# Tuning an antibody Fv against clostridial HPr

The target was the phosphocarrier protein HPr from Clostridia, and the binder an antibody Fv with a heavy chain (HC) and a light chain (LC). Every structure and binding effect here is a computed estimate that would need testing at the bench.

Target: MVSEKVIVLNPTGLHARPAAQLIKTAAQFKSHIIISKDNQQGSAKSLIALLGLGIRQGTEITVMAEGPDEEDALSSLIELIRSGFGELKSY

Starting design: VH: EVQLVESGGGLVQPGGSLRLSCAASGFNLISYAIHWVRQAPGKGLEWVASILPVAGLPYYADSVKGRFTISADTSKNTAYLQMNSLRAEDTAVYYCARMVFLLTLPRLKPYWGQGTLVTVSS VL: DIQMTQSPSSLSASVGDRVTITCRASQSIDDEFAWYQQKPGKAPKLLIYSATNLASGVPSRFSGSRSGTDFTLTISSLQPEDFATYYCQQTGRYSPPWFTFGQGTKVEIK

The predicted pose of the binder on its target:
């Protein structure tokens, strides 16, 4: 099991499109992936769970991965969150 | 074993184009950000472009925006840098790199290719 | 953008000398910071990650420290193989662009 803390930087947080991108990314990995905020957590592969966490810009979260590809999963998700889901800059 | 191998460098006239390749082995390209860093002769390291293949998100240095395009073909485990409208100041060795700086996974150390030389000269 | 100001641009030293190279970030970057060594014709080699942690296989004469936005690489006793160019790098935790490099410090034989 591996984990890393990260601050959500994009203006919309983990709503609608960013949540969908996170789920699509997480679904590519066999590992169980959990997002934690304070005392609440939910699967990174569940839209309802992610939206229920109420993660906004500036929120610090923990990404946890456990499974055969846990390091790849953690790296991918942390990089995606740090990138801001394409909302931080035009490209 | 993780390896990155650049190719596609060469001599080109100003205004010309080149496509660089970065062939990855020992890891799945889709899972990691890939970066191009260049070094002009006798000068320092300069970040050029990055791609997050899992999301298809590219990023560019201001000096290359609109001229360079970074892409990835995950079926070939290869990243590309398409360089158009080349200028003399683009003359450099171009490295591709996988750089992952996670506090909890220090074993994901950066890996660099050996570089490919691009010379832009009349 | 985060600027990394590295000093000195070059220095001359003898084998056995204590060498100190500094790098200042234009804003707080916590420990998102690395040192690299580069020899002519070779790719950069990681020396220090997370500001203070020695990379695997790097000799213990290399050390890194941080005070606020000031970062220091120290070579306690310079060896012949340490004549090279050294670069600092911010490692981009908080926004793209993910990386910026210092200008480099060339360490030459006196």
């Amino acid at each position: 099991m591996v984990s890393e803390k990260v601050i959500v930087l994009n203006p919309t947080g983990l709503h609608a499109r960013p949540a969908a991108q996170l789920i699509k990314t997480a679904a590519q990995f066999k590992s169980h992936i959990i997002i934690s905020k304070d005392n609440q957590q939910g699967s990174a592969k569940s839209l309802i769970a992610l939206l229920g966490l109420g993660i906004r810009q500036g929120t610090e979260i923990t990404v946890m991965a456990e499974g055969p590809d846990e390091e790849d999963a953690l790296s991918s998700l942390i990089e995606l969150i740090r990138s801001g889901f394409g909302e931080l800059k035009s490209y | 074993e993780v390896q990155l191998v650049e190719s596609g460098g060469g001599l080109v006239q100003p205004g010309g184009s080149l496509r660089l390749s970065c062939a990855a082995s020992g890891f799945n390209l889709i899972s990691y950000a890939i970066h191009w860093v260049r070094q002009a002769p006798g000068k320092g390291l300069e970040w050029v472009a990055s791609i997050l293949p899992v999301a298809g998100l590219p990023y560019y240095a201001d000096s290359v925006k609109g001229r360079f395009t970074i892409s990835a073909d995950t079926s070939k485990n290869t990243a590309y840098l398409q360089m158009n409208s080349l200028r003399a100041e683009d003359t450099a060795v171009y490295y591709c790199a996988r750089m992952v700086f996670l506090l909890t996974l220090p074993r994901l150390k950066p890996y660099w290719g050996q570089g490919t030389l691009v010379t832009v000269s009349s | 953008d985060i600027q990394m100001t590295q000093s000195p641009s070059s220095l001359s030293a003898s084998v056995g000398d204590r060498v100190t190279i500094t790098c200042r970030a234009s804003q707080s970057i916590d420990d998102e910071f690395a040192w690299y060594q580069q020899k002519p014709g070779k790719a950069p080699k990681l020396l220090i990650y997370s500001a203070t942690n020695l990379a695997s296989g790097v000799p213990s004469r290399f050390s890194g420290s941080r005070s606020g936005t000031d970062f220091t690489l120290t070579i306690s006793s310079l060896q012949p193989e340490d004549f090279a160019t050294y670069y600092c790098q911010q490692t981009g935790r908080y926004s793209p662009p993910w990386f910026t490099f210092g200008q480099g410090t060339k360490v030459e034989i006196k």

Numbering runs sequentially along each chain, and residues without an HC or LC label belong to the target.

The starting Fv lay across the target helix running from Glu71 to Ser83. CDR-H1 met Gln28, Phe29 and Asp72, while CDR-H2 covered Thr25, Glu79, Leu80 and the stretch from Ser83 to Gly86. CDR-H3 reached between that helix and the N-terminal strand, where LC Arg93 also hydrogen-bonded to the Lys5 backbone.

## 1. Tyrosine in place of LC Glu32

With tyrosine in place of LC Glu32, the variant was predicted to bind worse than the starting design. The CDR-L1 glutamate had made no lasting contact, and the tyrosine only grazed Glu4. LC Arg93 gained a backbone hydrogen bond to Arg82 and LC Tyr94 reached Leu9, so the contacts do not explain the loss.

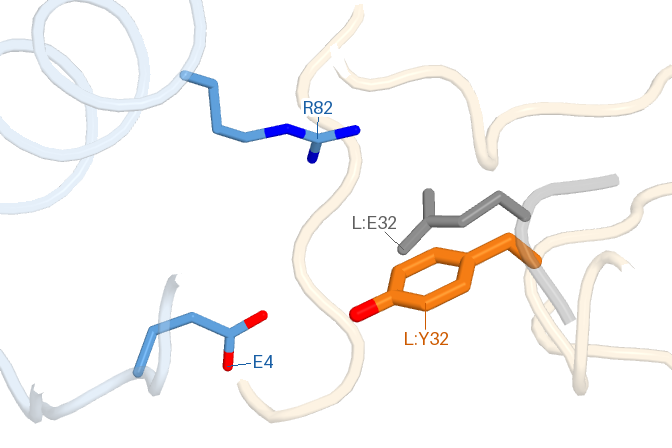
Tyrosine in place of LC Glu32 near Glu4 and Arg82, with the old side chain gray, the new one orange and target residues blue. The close-ups each come from a single predicted structure, whose polar contacts are dashed; the discussion ignores those that don't recur across predictions.

## 2. Valine in place of HC Ala55

Following a swap to valine in place of HC Ala55, the Fv was expected to bind more tightly. In CDR-H2, the alanine had merely brushed Leu80, whereas the valine rested against Gln21. HC Val54 added contacts with Lys24 and Gln28, and HC Tyr59 bonded to the Gly86 backbone. The extra methyl groups probably helped seat the loop against the Gln21 helix. This became the running best.

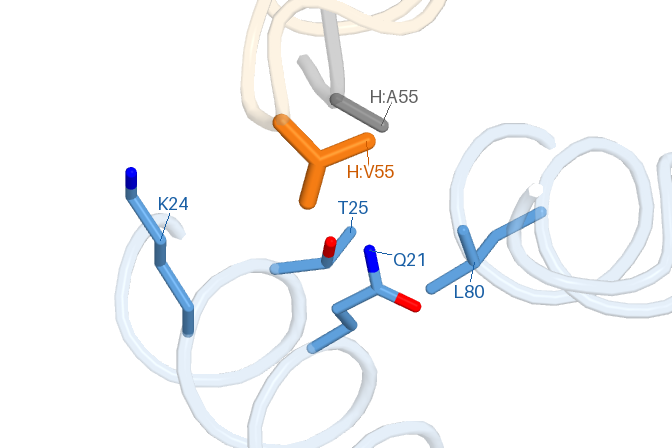
Valine in place of HC Ala55, with Gln21, Lys24, Thr25 and Leu80.

## 3. Tyrosine in place of HC Leu103

Tyrosine in place of HC Leu103 was expected to weaken the complex. The leucine's backbone had hydrogen-bonded to Glu4, but the tyrosine found no stable partner, and HC Thr104 lost Ser3. Despite gains elsewhere, including a salt bridge from HC Arg107 to Asp72, the ring seems to have loosened CDR-H3 from the strand.

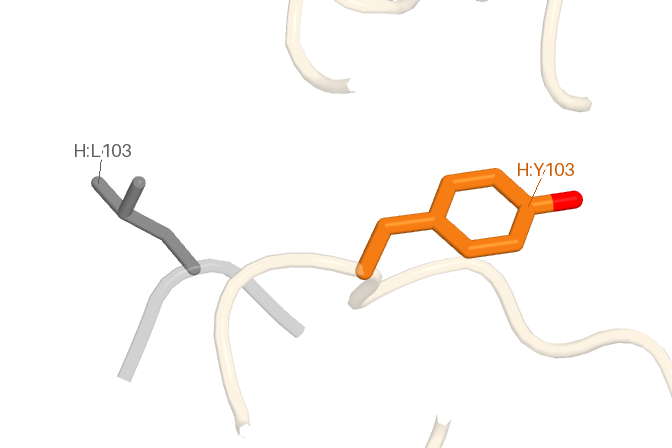
Tyrosine in place of HC Leu103, with the old binder laid onto the new pose and no target residue near enough to draw.

## 4. Histidine in place of HC Tyr59

Modelled with histidine in place of HC Tyr59, the Fv appeared a far weaker binder. The tyrosine had leaned on Ser83 and hydrogen-bonded to both that residue and the Gly86 backbone. Histidine kept none of this, and HC Val55 left Gln21. The shorter ring presumably could not reach where the phenolic hydroxyl had.

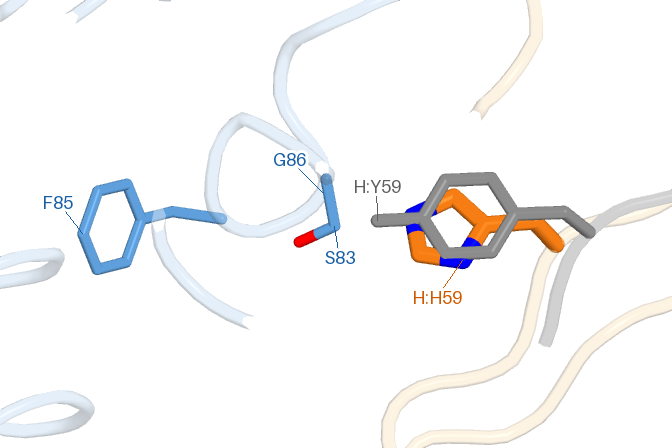
Histidine in place of HC Tyr59, with Ser83, Phe85 and Gly86.

## 5. Asparagine in place of HC Ser31, glutamine in place of HC Leu108

Asparagine in place of HC Ser31, with glutamine in place of HC Leu108, gave a predicted loss in affinity. The asparagine kept the serine's contact with Phe29 but dropped Asp72. Where the leucine had skimmed Ser75, the glutamine met Glu71 and hydrogen-bonded to Asp72 and Ser75. Those bonds may not have repaid lost packing, including HC Leu105 against Leu74, though neither swap can be blamed alone.

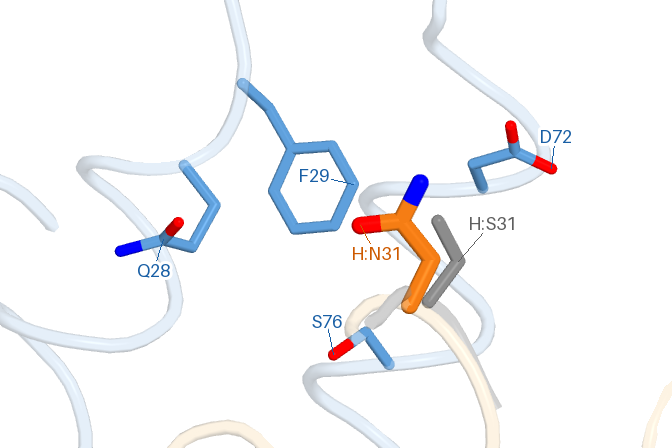
Asparagine in place of HC Ser31, with Gln28, Phe29, Asp72 and Ser76.

## 6. Threonine in place of HC Leu102, methionine in place of LC Pro96

The variant with threonine in place of HC Leu102 and methionine in place of LC Pro96 was computed to associate less readily than the running best. The leucine had sat among Glu4, Leu74, Ser75 and Ile78; the smaller, polar threonine only grazed Glu4. The LC swap traded a glancing contact with Leu88 for one with Tyr91. Lost hydrophobic packing is the likelier cause, although it was not isolated.

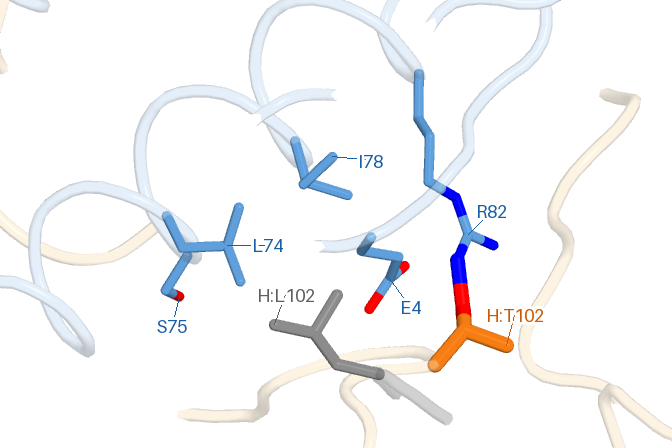
Threonine in place of HC Leu102, with Glu4, Leu74, Ser75, Ile78 and Arg82.

## 7. Glutamate in place of HC Leu52, tryptophan in place of HC Phe101

With glutamate in place of HC Leu52 and tryptophan in place of HC Phe101, the Fv was a far worse predicted binder. The leucine had lain against Glu79 and Leu80, and the phenylalanine's backbone had bonded to Arg82. The variant could not be placed reliably, so its contacts are unknown. A carboxylate facing Glu79 might be repelled, and the indole might crowd the helix.

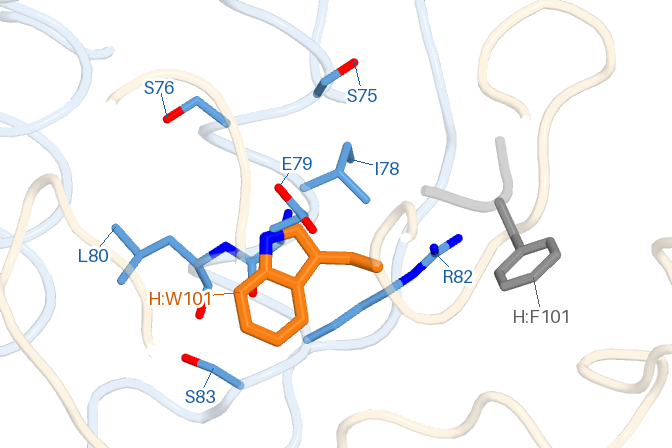
Tryptophan in place of HC Phe101, laid onto the earlier design's pose beside Ser75, Ile78, Glu79 and Arg82.

## 8. Histidine in place of HC Leu105

Once histidine stood in place of HC Leu105, the Fv was expected to bind less tightly. The leucine had spanned strand and helix, touching Val2, Glu71 and Leu74. Histidine retained only Val2, and HC Thr104 slipped off Ser3. The polar imidazole was probably a poor match for this partly hydrophobic patch.

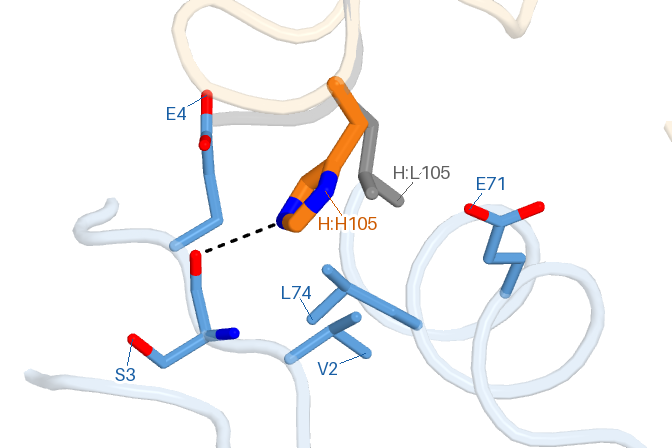
Histidine in place of HC Leu105, with Val2, Glu4, Glu71 and Leu74.

## 9. Arginine in place of HC Ser31, phenylalanine in place of LC Gly92

Arginine in place of HC Ser31, together with phenylalanine in place of LC Gly92, was expected to strengthen the complex. The arginine gave up the serine's Asp72 contact but kept Phe29, hydrogen-bonded to the Gln28 backbone and formed a salt bridge with Asp69. The phenylalanine, like the glycine, only brushed Arg82.

Elsewhere, HC Phe101 settled against Glu79 and Arg82 and HC Tyr59 reached Tyr91, while HC Ala33 and HC Leu103 lost backbone hydrogen bonds. A long cation suits this acidic edge, though the credit cannot be assigned to one swap. Both were carried forward in the new running best.

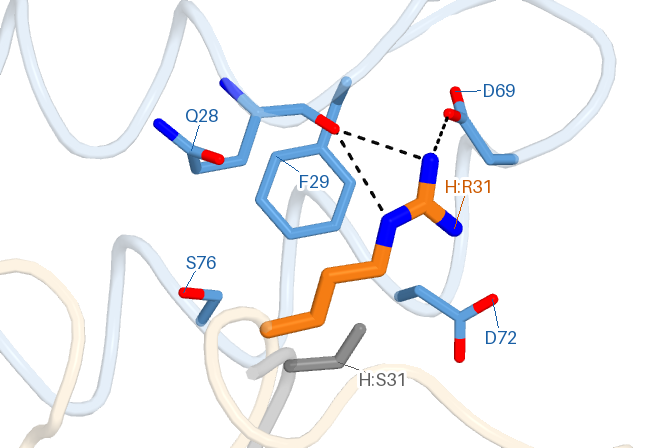
Arginine in place of HC Ser31, with Gln28, Phe29, Asp69 and Asp72.

## 10. Glycine in place of LC Arg93

Modelled with glycine in place of LC Arg93, the Fv seemed a weaker binder. In the running best, this CDR-L3 arginine formed a salt bridge with Glu4 and hydrogen bonds with the Lys5 backbone and Arg82. Glycine merely skimmed Arg82. LC Glu32 now lay close to Glu4, probably a repulsive pairing, and HC Tyr59, LC Pro96 and LC Trp98 lost their packing against Tyr91.

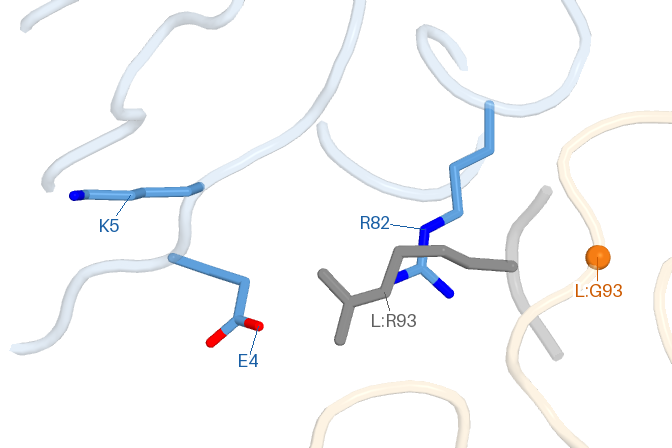
Glycine in place of LC Arg93, with Glu4, Lys5 and Arg82.

## 11. Isoleucine in place of HC Leu102, arginine in place of LC Tyr94

Isoleucine in place of HC Leu102, with arginine in place of LC Tyr94, brought a large predicted loss in affinity. The isoleucine kept the leucine's partners except Leu74. The tyrosine had covered Val6, Ile7 and Leu9 and bonded to the Ile7 backbone, whereas the arginine only brushed Arg82 and Ser83. LC Arg93 also lost Glu4 and Lys5. A charge on that hydrophobic stretch may have dislodged CDR-L3, though the isoleucine could have contributed.

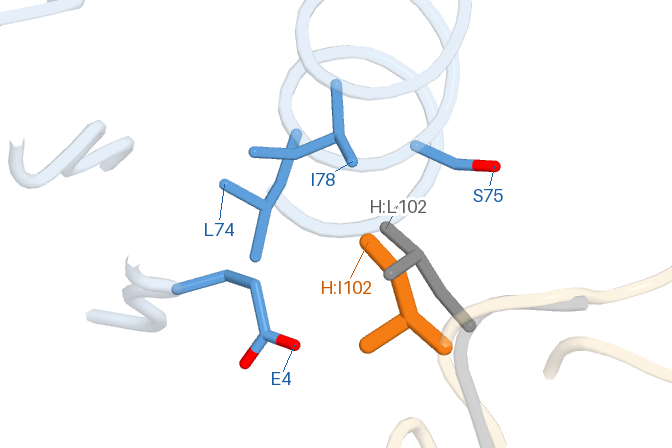
Isoleucine in place of HC Leu102, with Glu4, Leu74, Ser75 and Ile78.

## 12. Glycine in place of HC Ile30, tyrosine in place of HC Leu105

The variant with glycine in place of HC Ile30 and tyrosine in place of HC Leu105 was computed to associate about as readily as the running best. Glycine gave up most of the isoleucine's contact with Gln28. Tyrosine, unlike histidine, preserved Val2, Glu71 and Leu74, perhaps through its larger nonpolar face. The swaps may each have been tolerated or may have cancelled out; neither was kept.

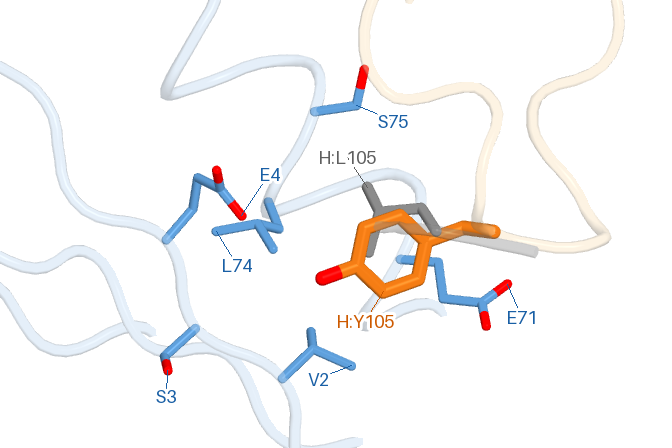
Tyrosine in place of HC Leu105, with Val2, Glu4, Glu71 and Leu74.

## 13. Valine in place of HC Arg31, asparagine in place of HC Leu57

With valine in place of HC Arg31 and asparagine in place of HC Leu57, the Fv was predicted to bind worse than the running best. Valine touched Thr25, Gln28 and Phe29 and bonded to Ser76 through its backbone, but forfeited the Asp69 salt bridge. Asparagine stayed against Gly86 and bonded to its backbone, but left Phe85. Either the missing charge or the reduced hydrophobic surface could be responsible.

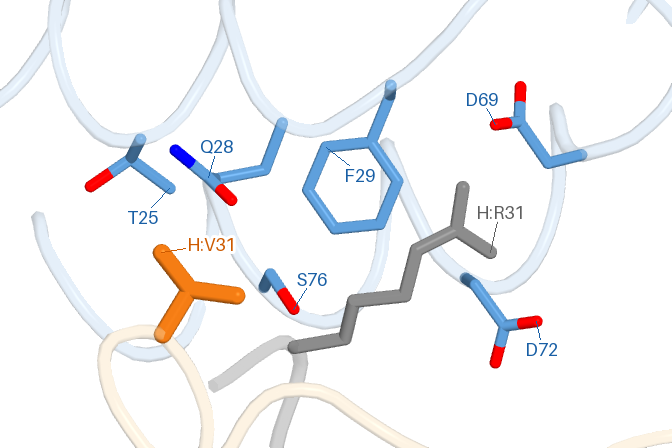
Valine in place of HC Arg31, with Thr25, Gln28, Phe29, Asp69 and Ser76.

## 14. Leucine in place of LC Tyr94

After a swap to leucine in place of LC Tyr94, the Fv was expected to bind less tightly. The leucine lay against Glu79 and Arg82, abandoning the tyrosine's site on Val6, Ile7 and Leu9, and LC Arg93 lost its packing against Glu4. Since arginine had also left this site, holding it probably takes the tyrosine's ring, its hydrogen bond, or both.

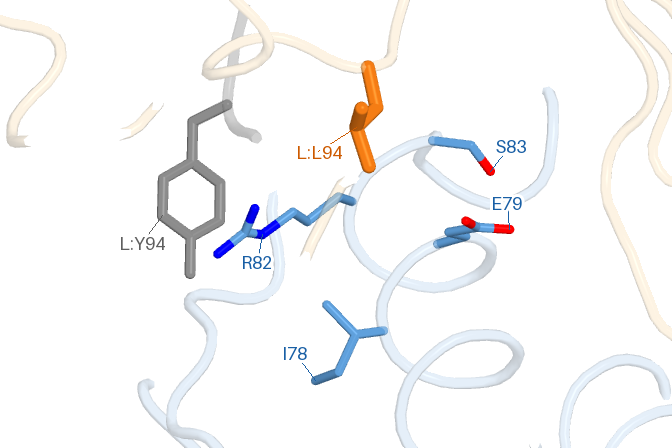
Leucine in place of LC Tyr94, with the old binder laid onto the new pose beside Ile78, Glu79, Arg82 and Ser83.

## 15. Leucine in place of HC Arg31

Leucine in place of HC Arg31 was expected to weaken the complex greatly. It touched Gln28 and Phe29 but could replace neither the Asp69 salt bridge nor the hydrogen bond to the Gln28 backbone. HC Ile30 also lost Gln28. As a lone swap, it suggests that the arginine's polar interactions mattered, although it leaves open why the valine-containing variant suffered less.

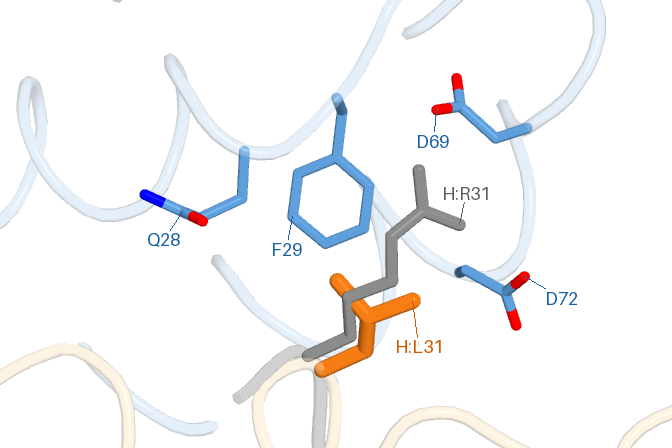
Leucine in place of HC Arg31, with Gln28, Phe29, Asp69 and Asp72.

## The final design

The best design overall was variant 9, carrying HC Val55, HC Arg31 and LC Phe92. It was predicted to bind far better than the start, with a confidently modelled interface.

Final design: VH: EVQLVESGGGLVQPGGSLRLSCAASGFNLIRYAIHWVRQAPGKGLEWVASILPVVGLPYYADSVKGRFTISADTSKNTAYLQMNSLRAEDTAVYYCARMVFLLTLPRLKPYWGQGTLVTVSS VL: DIQMTQSPSSLSASVGDRVTITCRASQSIDDEFAWYQQKPGKAPKLLIYSATNLASGVPSRFSGSRSGTDFTLTISSLQPEDFATYYCQQTFRYSPPWFTFGQGTKVEIK

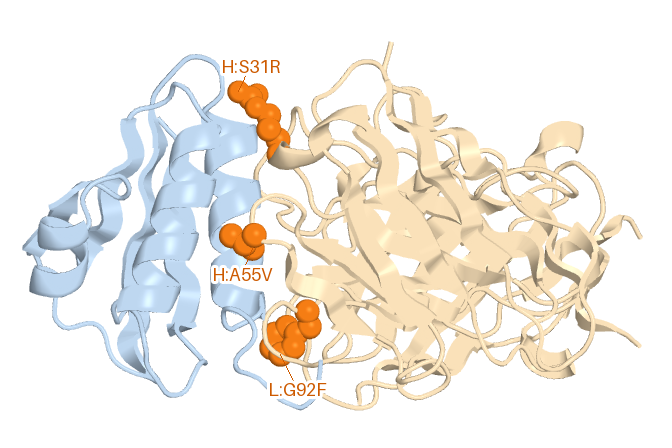
The final complex, with the target pale blue, the binder pale orange and side chains that differ from the start as orange spheres.

## What this target wants from a binder

The predictions favored arginines facing the target's acidic edges, at HC 31 for Asp69 and LC 93 for Glu4. They favored tyrosines where packing and hydrogen bonding were needed together, at HC 59 beside Ser83 and LC 94 along Val6 to Leu9.

Between these anchors, the models preferred nonpolar side chains: valine at HC 55 against Gln21, leucine at HC 102 against Leu74 and Ile78, and leucine or possibly tyrosine at HC 105. HC Leu52 and HC Phe101, changed only together, seemed best left alone.

The predictions argued against aliphatic replacements for HC Arg31, histidine at HC 59 or HC 105, and tyrosine at HC 103 or LC 32. Hydrogen bonds gained while packing was lost brought no computed benefit in the variants tried.